The binder, an antibody Fv, covered a surface of the Clostridium NADH dehydrogenase (ubiquinone) 24 kDa subunit where a strand runs into a loop bearing a phenylalanine and a cysteine, with helical segments alongside.

Target sequence: MVTISVCVGSACHLKGSYKVINSLQKLISQYKLEASVELKGAFCLGHCTEGVSVKIDEEEKIYSVNEKNVEQFFDEEVIRRTKQ

Starting design: VH: EVQLLESGGGLVQPGGSLRLSCAASGFTFGYRYMSWVRQAPGKGLEWVSSINTKLGWTYYADSVKGRFTISRDNSKNTLYLQMNSLRAEDTAVYYCARLASYGGSGDLAMDVWGQGTTVTVSS VL: QAVLTQPASLSASPGASASLTCTLRSGINVGDRDIYWYQQKPGSPPQYLLRYFSDSDKQQGSGVPSRFSGSKDASANAGILLISGLQSEDEADYYCMILLRDSKVFGGGTKLTVL

Predicted starting complex, target first:
């Protein structure tokens, strides 16, 4: 199970957190990964300067995701973690 | 008018269980974060749990994880808190709180509070 | 180490200003956090006052007078609630709150006395 945490705090909300959530939900459905990928809101991830802050599992790296790069993020970072 | 009414408080022995309810009216319940916040006698506020009523995401303070379960019934506009393995330190007034809609700039603020229901855990 | 530290009490005169601080522990930067403020009067539930992130990203609670305002002191790693033109009804407990990844944390509260 891969857990994607998307910041839903007020600063990230202004940068489109729920648009990113909606896009990730659509990508999970398109790839039929509902059993392998979990999506959850995080109240705050501590940094949200250019895009919506996104975290995978308990890893330290924080990704900056928006409508323009969300597909690339999913392909490069999420899909490979679902292949065990 | 937006209203939250808590119920289900009472006196219970340590190790016991209790279920709190919060009846909500005057707003669209299924598009909100809802929270439980408690306050021990003479003490400050402590956040207990939150739920996203649409997406079902749940959140718990470390002090209650594994003992308390937050849930909702969107058809009844009702928030619940199932409290198990109760301890003396769980004695408090339990408030139900609505978070602002995610469409506004205070979307995680607790903008409407109920009057609270009292839980006393005593042997 | 408490996540948020507030002084237990503060006194100020009617018509004066009160500055209530909410200090974040080391490792949590005030610049990265929304600071929420709540007022509670005896026998009543808390009421939301305001949120402050920056001068361009803030929100006043519904019906909250403009004499309540938020700010931050980066050098002290603290959020600030400023109450100007103090009135007797401002006598209350004041709580700050921040958001962490999976939790919400309140400060211990400050009892403001208007003398």
């Amino acid at each position: 199970m891969v857990t994607i945490s998307v910041c839903v705090g007020s600063a990230c909300h202004l940068k489109g957190s729920y648009k990113v959530i909606n896009s990730l939900q659509k990508l999970i459905s398109q790839y039929k990964l509902e059993a392998s990928v979990e999506l959850k809101g995080a109240f705050c991830l501590g940094h949200c300067t250019e895009g919506v802050s996104v975290k995978i599992d308990e890893e330290e790296k924080i990704y900056s995701v928006n409508e323009k790069n969300v597909e690339q993020f999913f392909d490069e970072e999420v899909i490979r973690r679902t292949k065990q | 008018e937006v209203q939250l009414l808590e119920s289900g408080g009472g006196l219970v022995q340590p190790g016991g269980s209790l279920r709190l309810s919060c009846a909500a009216s005057g707003f669209t319940f299924g598009y909100r974060y809802m929270s439980w916040v408690r306050q021990a006698p003479g003490k400050g506020l402590e956040w207990v749990s939150s739920i996203n009523t649409k997406l079902g995401w749940t959140y718990y303070a470390d002090s209650v994880k594994g003992r308390f379960t937050i849930s909702r019934d969107n058809s009844k506009n009702t928030l619940y808190l199932q409290m198990n393995s109760l301890r003396a330190e769980d004695t408090a007034v339990y408030y139900c709180a609505r978070l602002a809609s995610y469409g506004g700039s205070g979307d995680l603020a607790m903008d409407v509070w109920g009057q609270g229901t009292t839980v006393t855990v005593s042997s | 180490q408490a996540v948020l530290t507030q002084p237990a009490s503060l006194s100020a005169s009617p018509g004066a200003s009160a500055s209530l601080t909410c200090t974040l522990r080391s490792g949590i930067n005030v610049g990265d956090r929304d600071i929420y403020w709540y007022q509670q009067k005896p026998g009543s539930p808390p009421q939301y006052l305001l949120r402050y992130f920056s001068d361009s990203d803030k929100q006043q609670g519904s019906g909250v007078p403009s004499r309540f305002s938020g700010s931050k002191d980066a050098s002290a790693n603290a959020g600030i609630l400023l109450i100007s033109g103090l009135q007797s009804e401002d006598e209350a407990d004041y709580y700050c709150m921040i958001l962490l990844r999976d939790s919400k944390v309140f400060g211990g509260g400050t009892k403001l006395t208007v003398l």

All structures and binding effects described here were predicted by a model, not measured in a laboratory. Numbering runs sequentially along each chain; binder residues are marked heavy or light, and all others are the target's.

At the start, heavy Trp57 and Tyr59 lay along the target strand from Leu39 to Gly41. Heavy Tyr33, Tyr59 and Leu108 joined light Leu99 and Lys104 around target Phe43, while the backbone of light CDR3 hydrogen-bonded to that of Phe43 and Cys44.

Round 1 combined heavy Y59L with light L100Y and ranked far worse than the start. Heavy Tyr59 had rested against Lys40, Gly41 and Phe43 and hydrogen-bonded to the Gly41 backbone, which a leucine side chain cannot do. Light Leu100 had shared a backbone bond with Cys44. The variant could not be placed reliably, and neither mutation could be blamed alone.

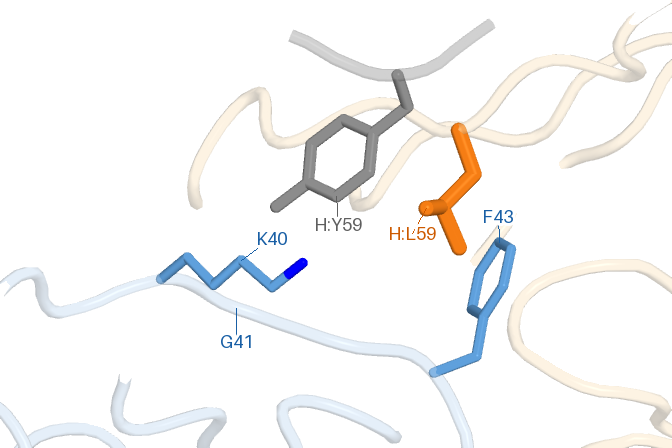
Heavy Y59L is shown with the old side chain gray, the new one orange, and target Lys40, Gly41 and Phe43 blue. These views use one predicted model apiece and draw its polar contacts as dashes; the text follows the consensus of the predictions, so the two can differ.

In round 2, heavy N52H/S105G ranked far better and became the working design. Heavy His52 only grazed Tyr18, as the asparagine had, and heavy Gly105 brushed His13 where the serine had made no steady contact. Ser10 lost a hydrogen bond from heavy Asp107 and packing from light Arg51. These contacts did not explain the gain, though glycine may have eased the loop's conformation.

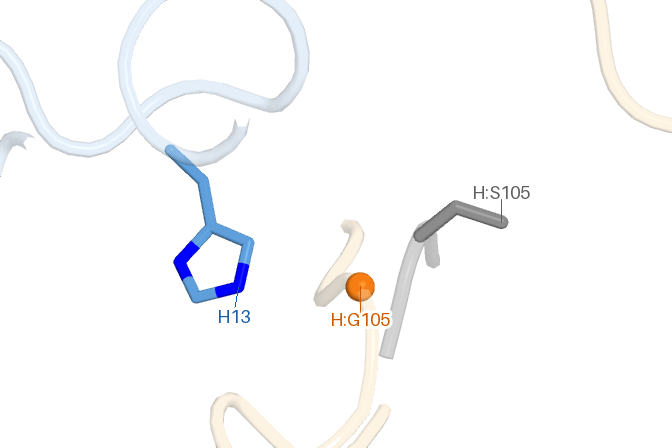
Heavy S105G is shown beside target His13.

Heavy G106K with light D102G, in round 3, ranked far worse. The backbone of heavy Gly106 had hydrogen-bonded to His13, and light Asp102 had sat at the fringe of Gly41 and Phe43. No dependable complex emerged. Lysine may have crowded a close approach, or the new glycine may have loosened light CDR3.

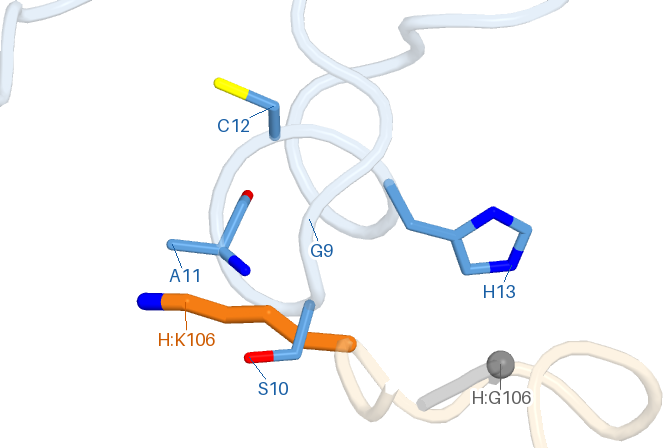
Heavy G106K is overlaid on the earlier pose, with target residues Gly9 through His13.

Round 4 tried heavy Y33W alone, which ranked far worse. The tyrosine had lain against Val8 and Phe43, whereas the variant's position on the target was uncertain. The larger double ring probably did not fit that space.

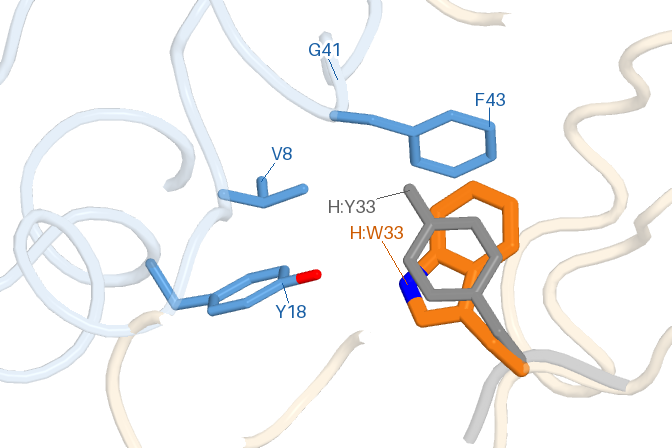
Heavy Y33W is overlaid on the earlier pose, near target Val8, Tyr18, Gly41 and Phe43.

With light L100W, round 5 ranked far worse than the working design. The backbone bond to Cys44 gave way to a faint contact. Light Asp32 also lost its contact with Gly46, light Phe53 its contact with Cys48, and light Arg101 its hydrogen bond to Ser5, suggesting that the bulky ring had shifted several light-chain loops.

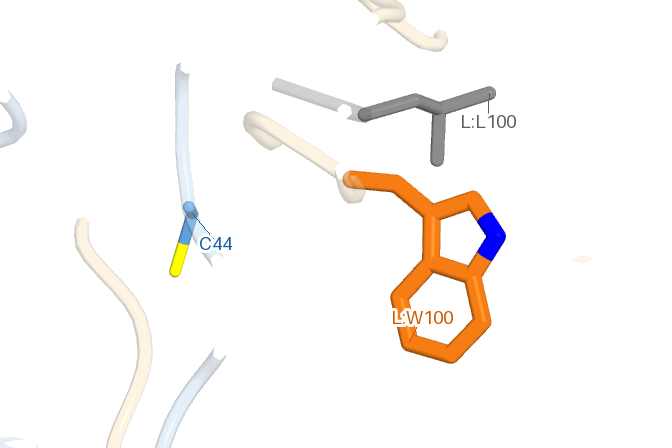
Light L100W is shown next to target Cys44.

Heavy Y59I, the sole mutation of round 6, ranked far worse. The tyrosine had covered Lys40 and Phe43 and bonded to the Gly41 backbone; isoleucine yielded no trustworthy binding arrangement. Consistent with round 1, hydrophobicity alone seemed a poor substitute for a ring tipped with a hydroxyl.

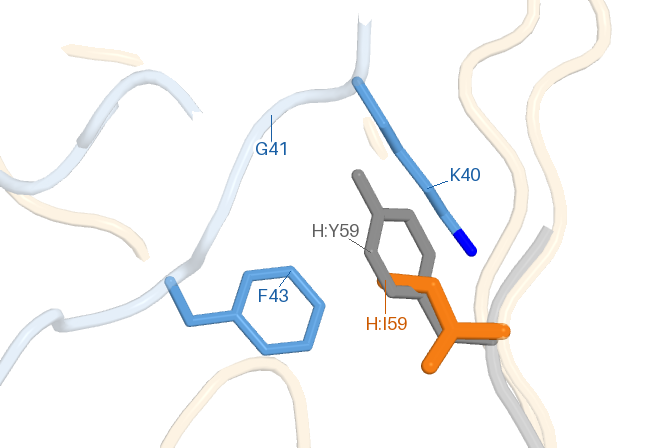
Heavy Y59I is laid onto the earlier pose, with target Lys40, Gly41 and Phe43.

Round 7 introduced light R33Y and ranked far worse. Tyrosine leaned on Cys44 just as arginine had, but light Phe53 no longer rested against Cys48. That small difference hardly accounted for so large a drop.

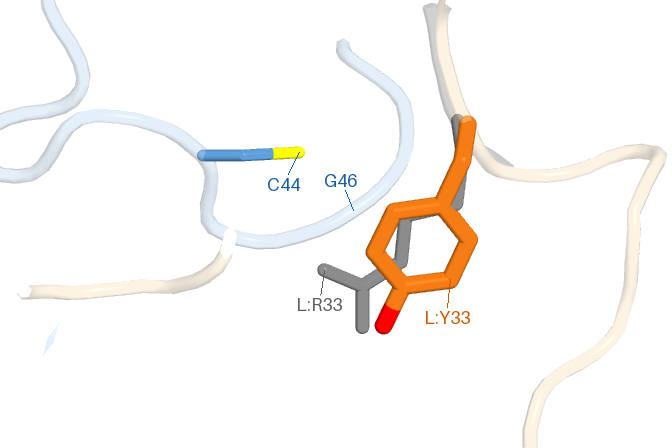
Light R33Y is shown with target Cys44 and Gly46.

In round 8, heavy Y102I/G105S ranked about level with the working design and was not kept. Heavy Tyr102 had lain against His13, whereas isoleucine met Tyr18; the restored serine grazed His13 as glycine had. This hinted that heavy His52 had mattered in round 2, although the isoleucine could have offset a cost of losing glycine.

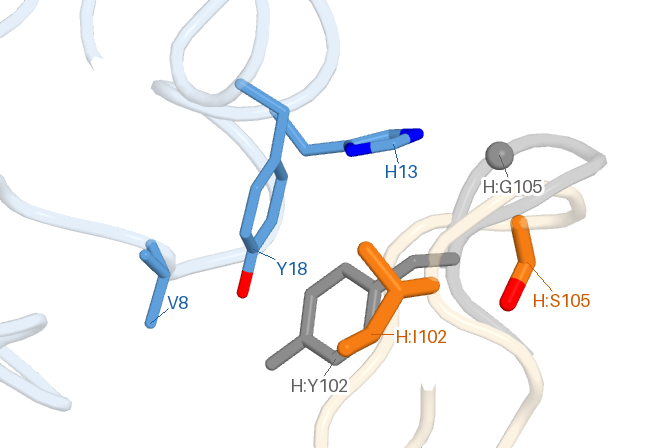
Heavy Y102I/G105S is shown with target Val8, His13 and Tyr18.

Light R33F/L99F ranked far worse in round 9. Light Arg33 had contacted Cys44 and light Leu99 had flanked Phe43, but the variant found no convincing placement. A ring at light position 33 had already fared badly, so any additional crowding of Phe43 remained conjecture.

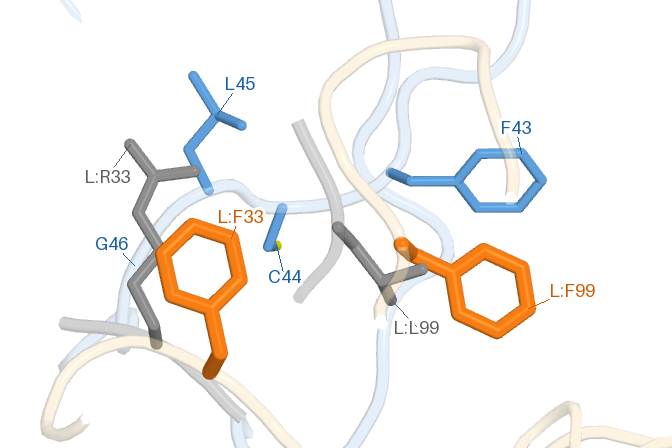
Light R33F/L99F is shown along target Phe43, Cys44, Leu45 and Gly46.

Round 10 reversed a charge with light R101E, which ranked better and was carried forward. Arginine had formed a salt bridge with Glu58 and hydrogen bonds to Ser5 and the backbone of target Asp57, but it sat near the positive Lys55. Glutamate gave up those bonds and paired with Lys55, keeping the backbone bonds to Phe43 and Cys44 and the contact with Leu45. It now faced a like charge in Glu58, so complementing Lys55 appeared to count for more.

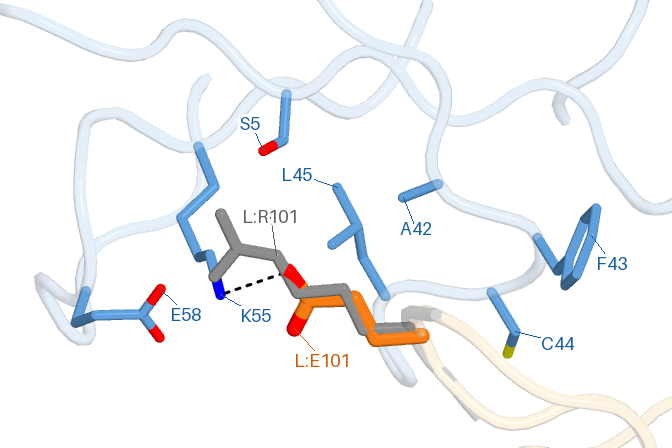
Light R101E is shown among target Ser5, Phe43, Cys44, Leu45, Lys55 and Glu58.

For round 11, light R33Q/L100P ranked far worse than the new working design. Glutamine only skimmed Cys44, which arginine had pressed against. Light Leu100 had by then touched Phe43 and Cys44 only faintly, and proline retained just the latter contact. Light Phe53 lost its packing with Cys48, though heavy Tyr102 gained contact with His13. Either the shorter glutamine or proline's constrained backbone could have been responsible.

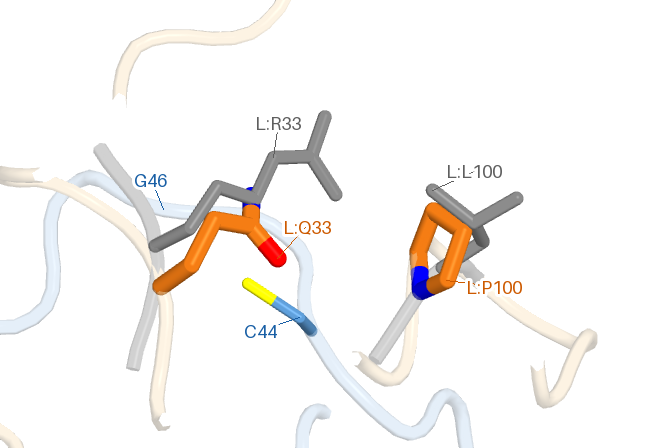
Light R33Q/L100P is shown near target Cys44 and Gly46.

Round 12 brought heavy Y59R/D107N and a far worse ranking. Heavy Tyr59 had bonded to the Gly41 backbone and lain over Gly41 and Phe43, while heavy Asp107 had no consistent partner. The new contacts could not be modelled with confidence, but round 6 made loss of the tyrosine the likelier cause.

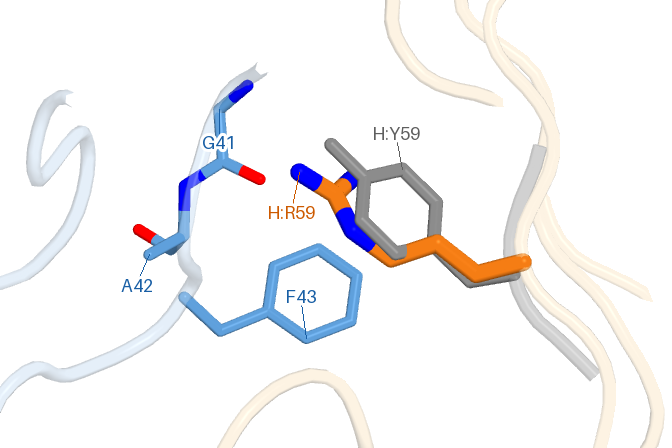
Heavy Y59R is superimposed on the earlier pose, beside target Gly41, Ala42 and Phe43.

Heavy Y31K and light K104M together ranked better in round 13, and both entered the working design. Heavy Lys31 gave up the tyrosine's contact with Tyr18 without finding another. Light Met104 lay against Phe43 as lysine had, and heavy Asp107 settled against Ser10 and His13. An uncharged methionine plausibly suited the phenyl ring better, but neither mutation was tested alone.

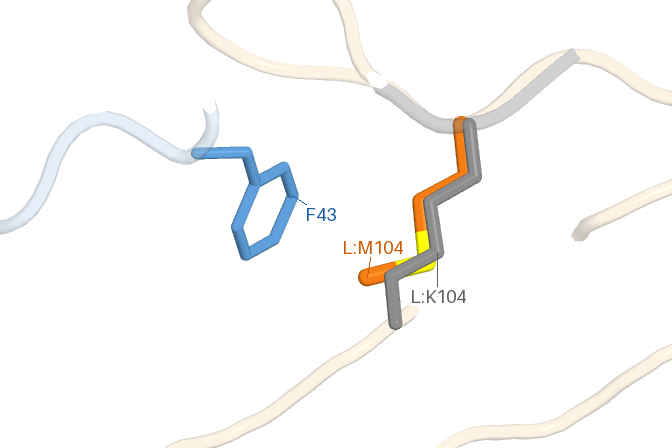
Light K104M is shown beside target Phe43.

In round 14, heavy S50I ranked far worse. Isoleucine made firm contact with Phe43, which serine had scarcely reached, and heavy Tyr33 and His52 gained hydrogen bonds to Tyr18. However, heavy Leu108 lost its packing with Val8, as did heavy Asp107 with His13. The added bulk may have displaced heavy CDR3 at a cost the new contacts did not repay.

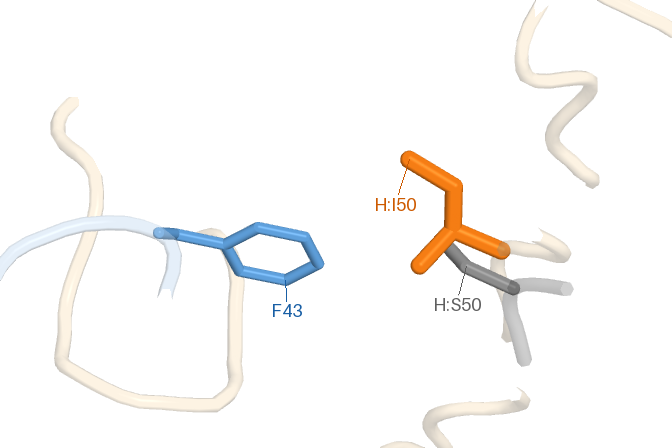
Heavy S50I is shown with target Phe43.

Round 15 paired heavy W57D with light F53W and ranked far worse. Heavy Trp57 had spanned Ile21, Leu39, Lys40 and Gly41 and bonded to the Leu39 backbone; aspartate offered only a hydrogen bond to the Gly41 backbone. Light Trp53 met Ala11, whereas phenylalanine had brushed Cys48. Heavy Leu55 reached Ile21, but heavy Tyr59 lost packing with Gly41 and heavy Asp107 with His13. Removing the broad ring from the strand was the likelier harm, though it was not isolated.

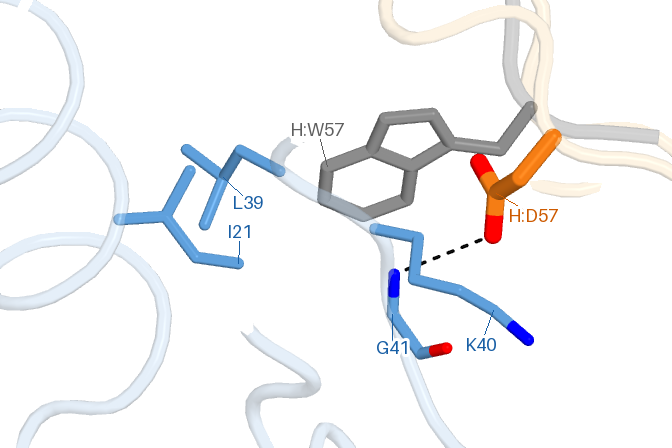
Heavy W57D is shown with target Ile21, Leu39, Lys40 and Gly41.

The best design overall came from round 13 and carried heavy Y31K/N52H/S105G and light R101E/K104M. It ranked far better than the start, and its interface was predicted with confidence.

Final design: VH: EVQLLESGGGLVQPGGSLRLSCAASGFTFGKRYMSWVRQAPGKGLEWVSSIHTKLGWTYYADSVKGRFTISRDNSKNTLYLQMNSLRAEDTAVYYCARLASYGGGGDLAMDVWGQGTTVTVSS VL: QAVLTQPASLSASPGASASLTCTLRSGINVGDRDIYWYQQKPGSPPQYLLRYFSDSDKQQGSGVPSRFSGSKDASANAGILLISGLQSEDEADYYCMILLEDSMVFGGGTKLTVL

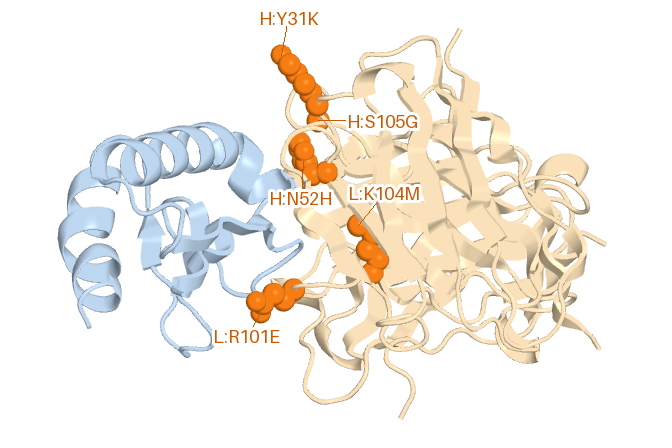
The whole final complex is shown with the target pale blue, the binder pale orange, and side chains that differ from the start as orange spheres.

On this target, the predictions favored a snug, largely nonpolar enclosure for Phe43, built from heavy Tyr33, Tyr59 and Leu108 and light Leu99 and Met104. Along the neighboring strand, they favored aromatic side chains able to hydrogen-bond to the target backbone: tryptophan at heavy 57 and, more clearly, tyrosine at heavy 59. Light CDR3 did best with leucine at 100 and glutamate at 101, keeping its backbone paired with Phe43 and Cys44 and a negative charge near Lys55. Arginine remained the preferred residue at light 33, beside Cys44, while heavy Tyr102 and Asp107 and light Arg51 covered the patch at Ser10 and His13. Heavy His52 with Gly105, and heavy Lys31 with light Met104, were favored as pairs.

The predictions argued against extra bulk at heavy 33, heavy 50 or light 100, against rings at light 33, and against stripping the aromatics from the strand. Predicted binding appeared to depend more on fit and matched charge than on adding contacts.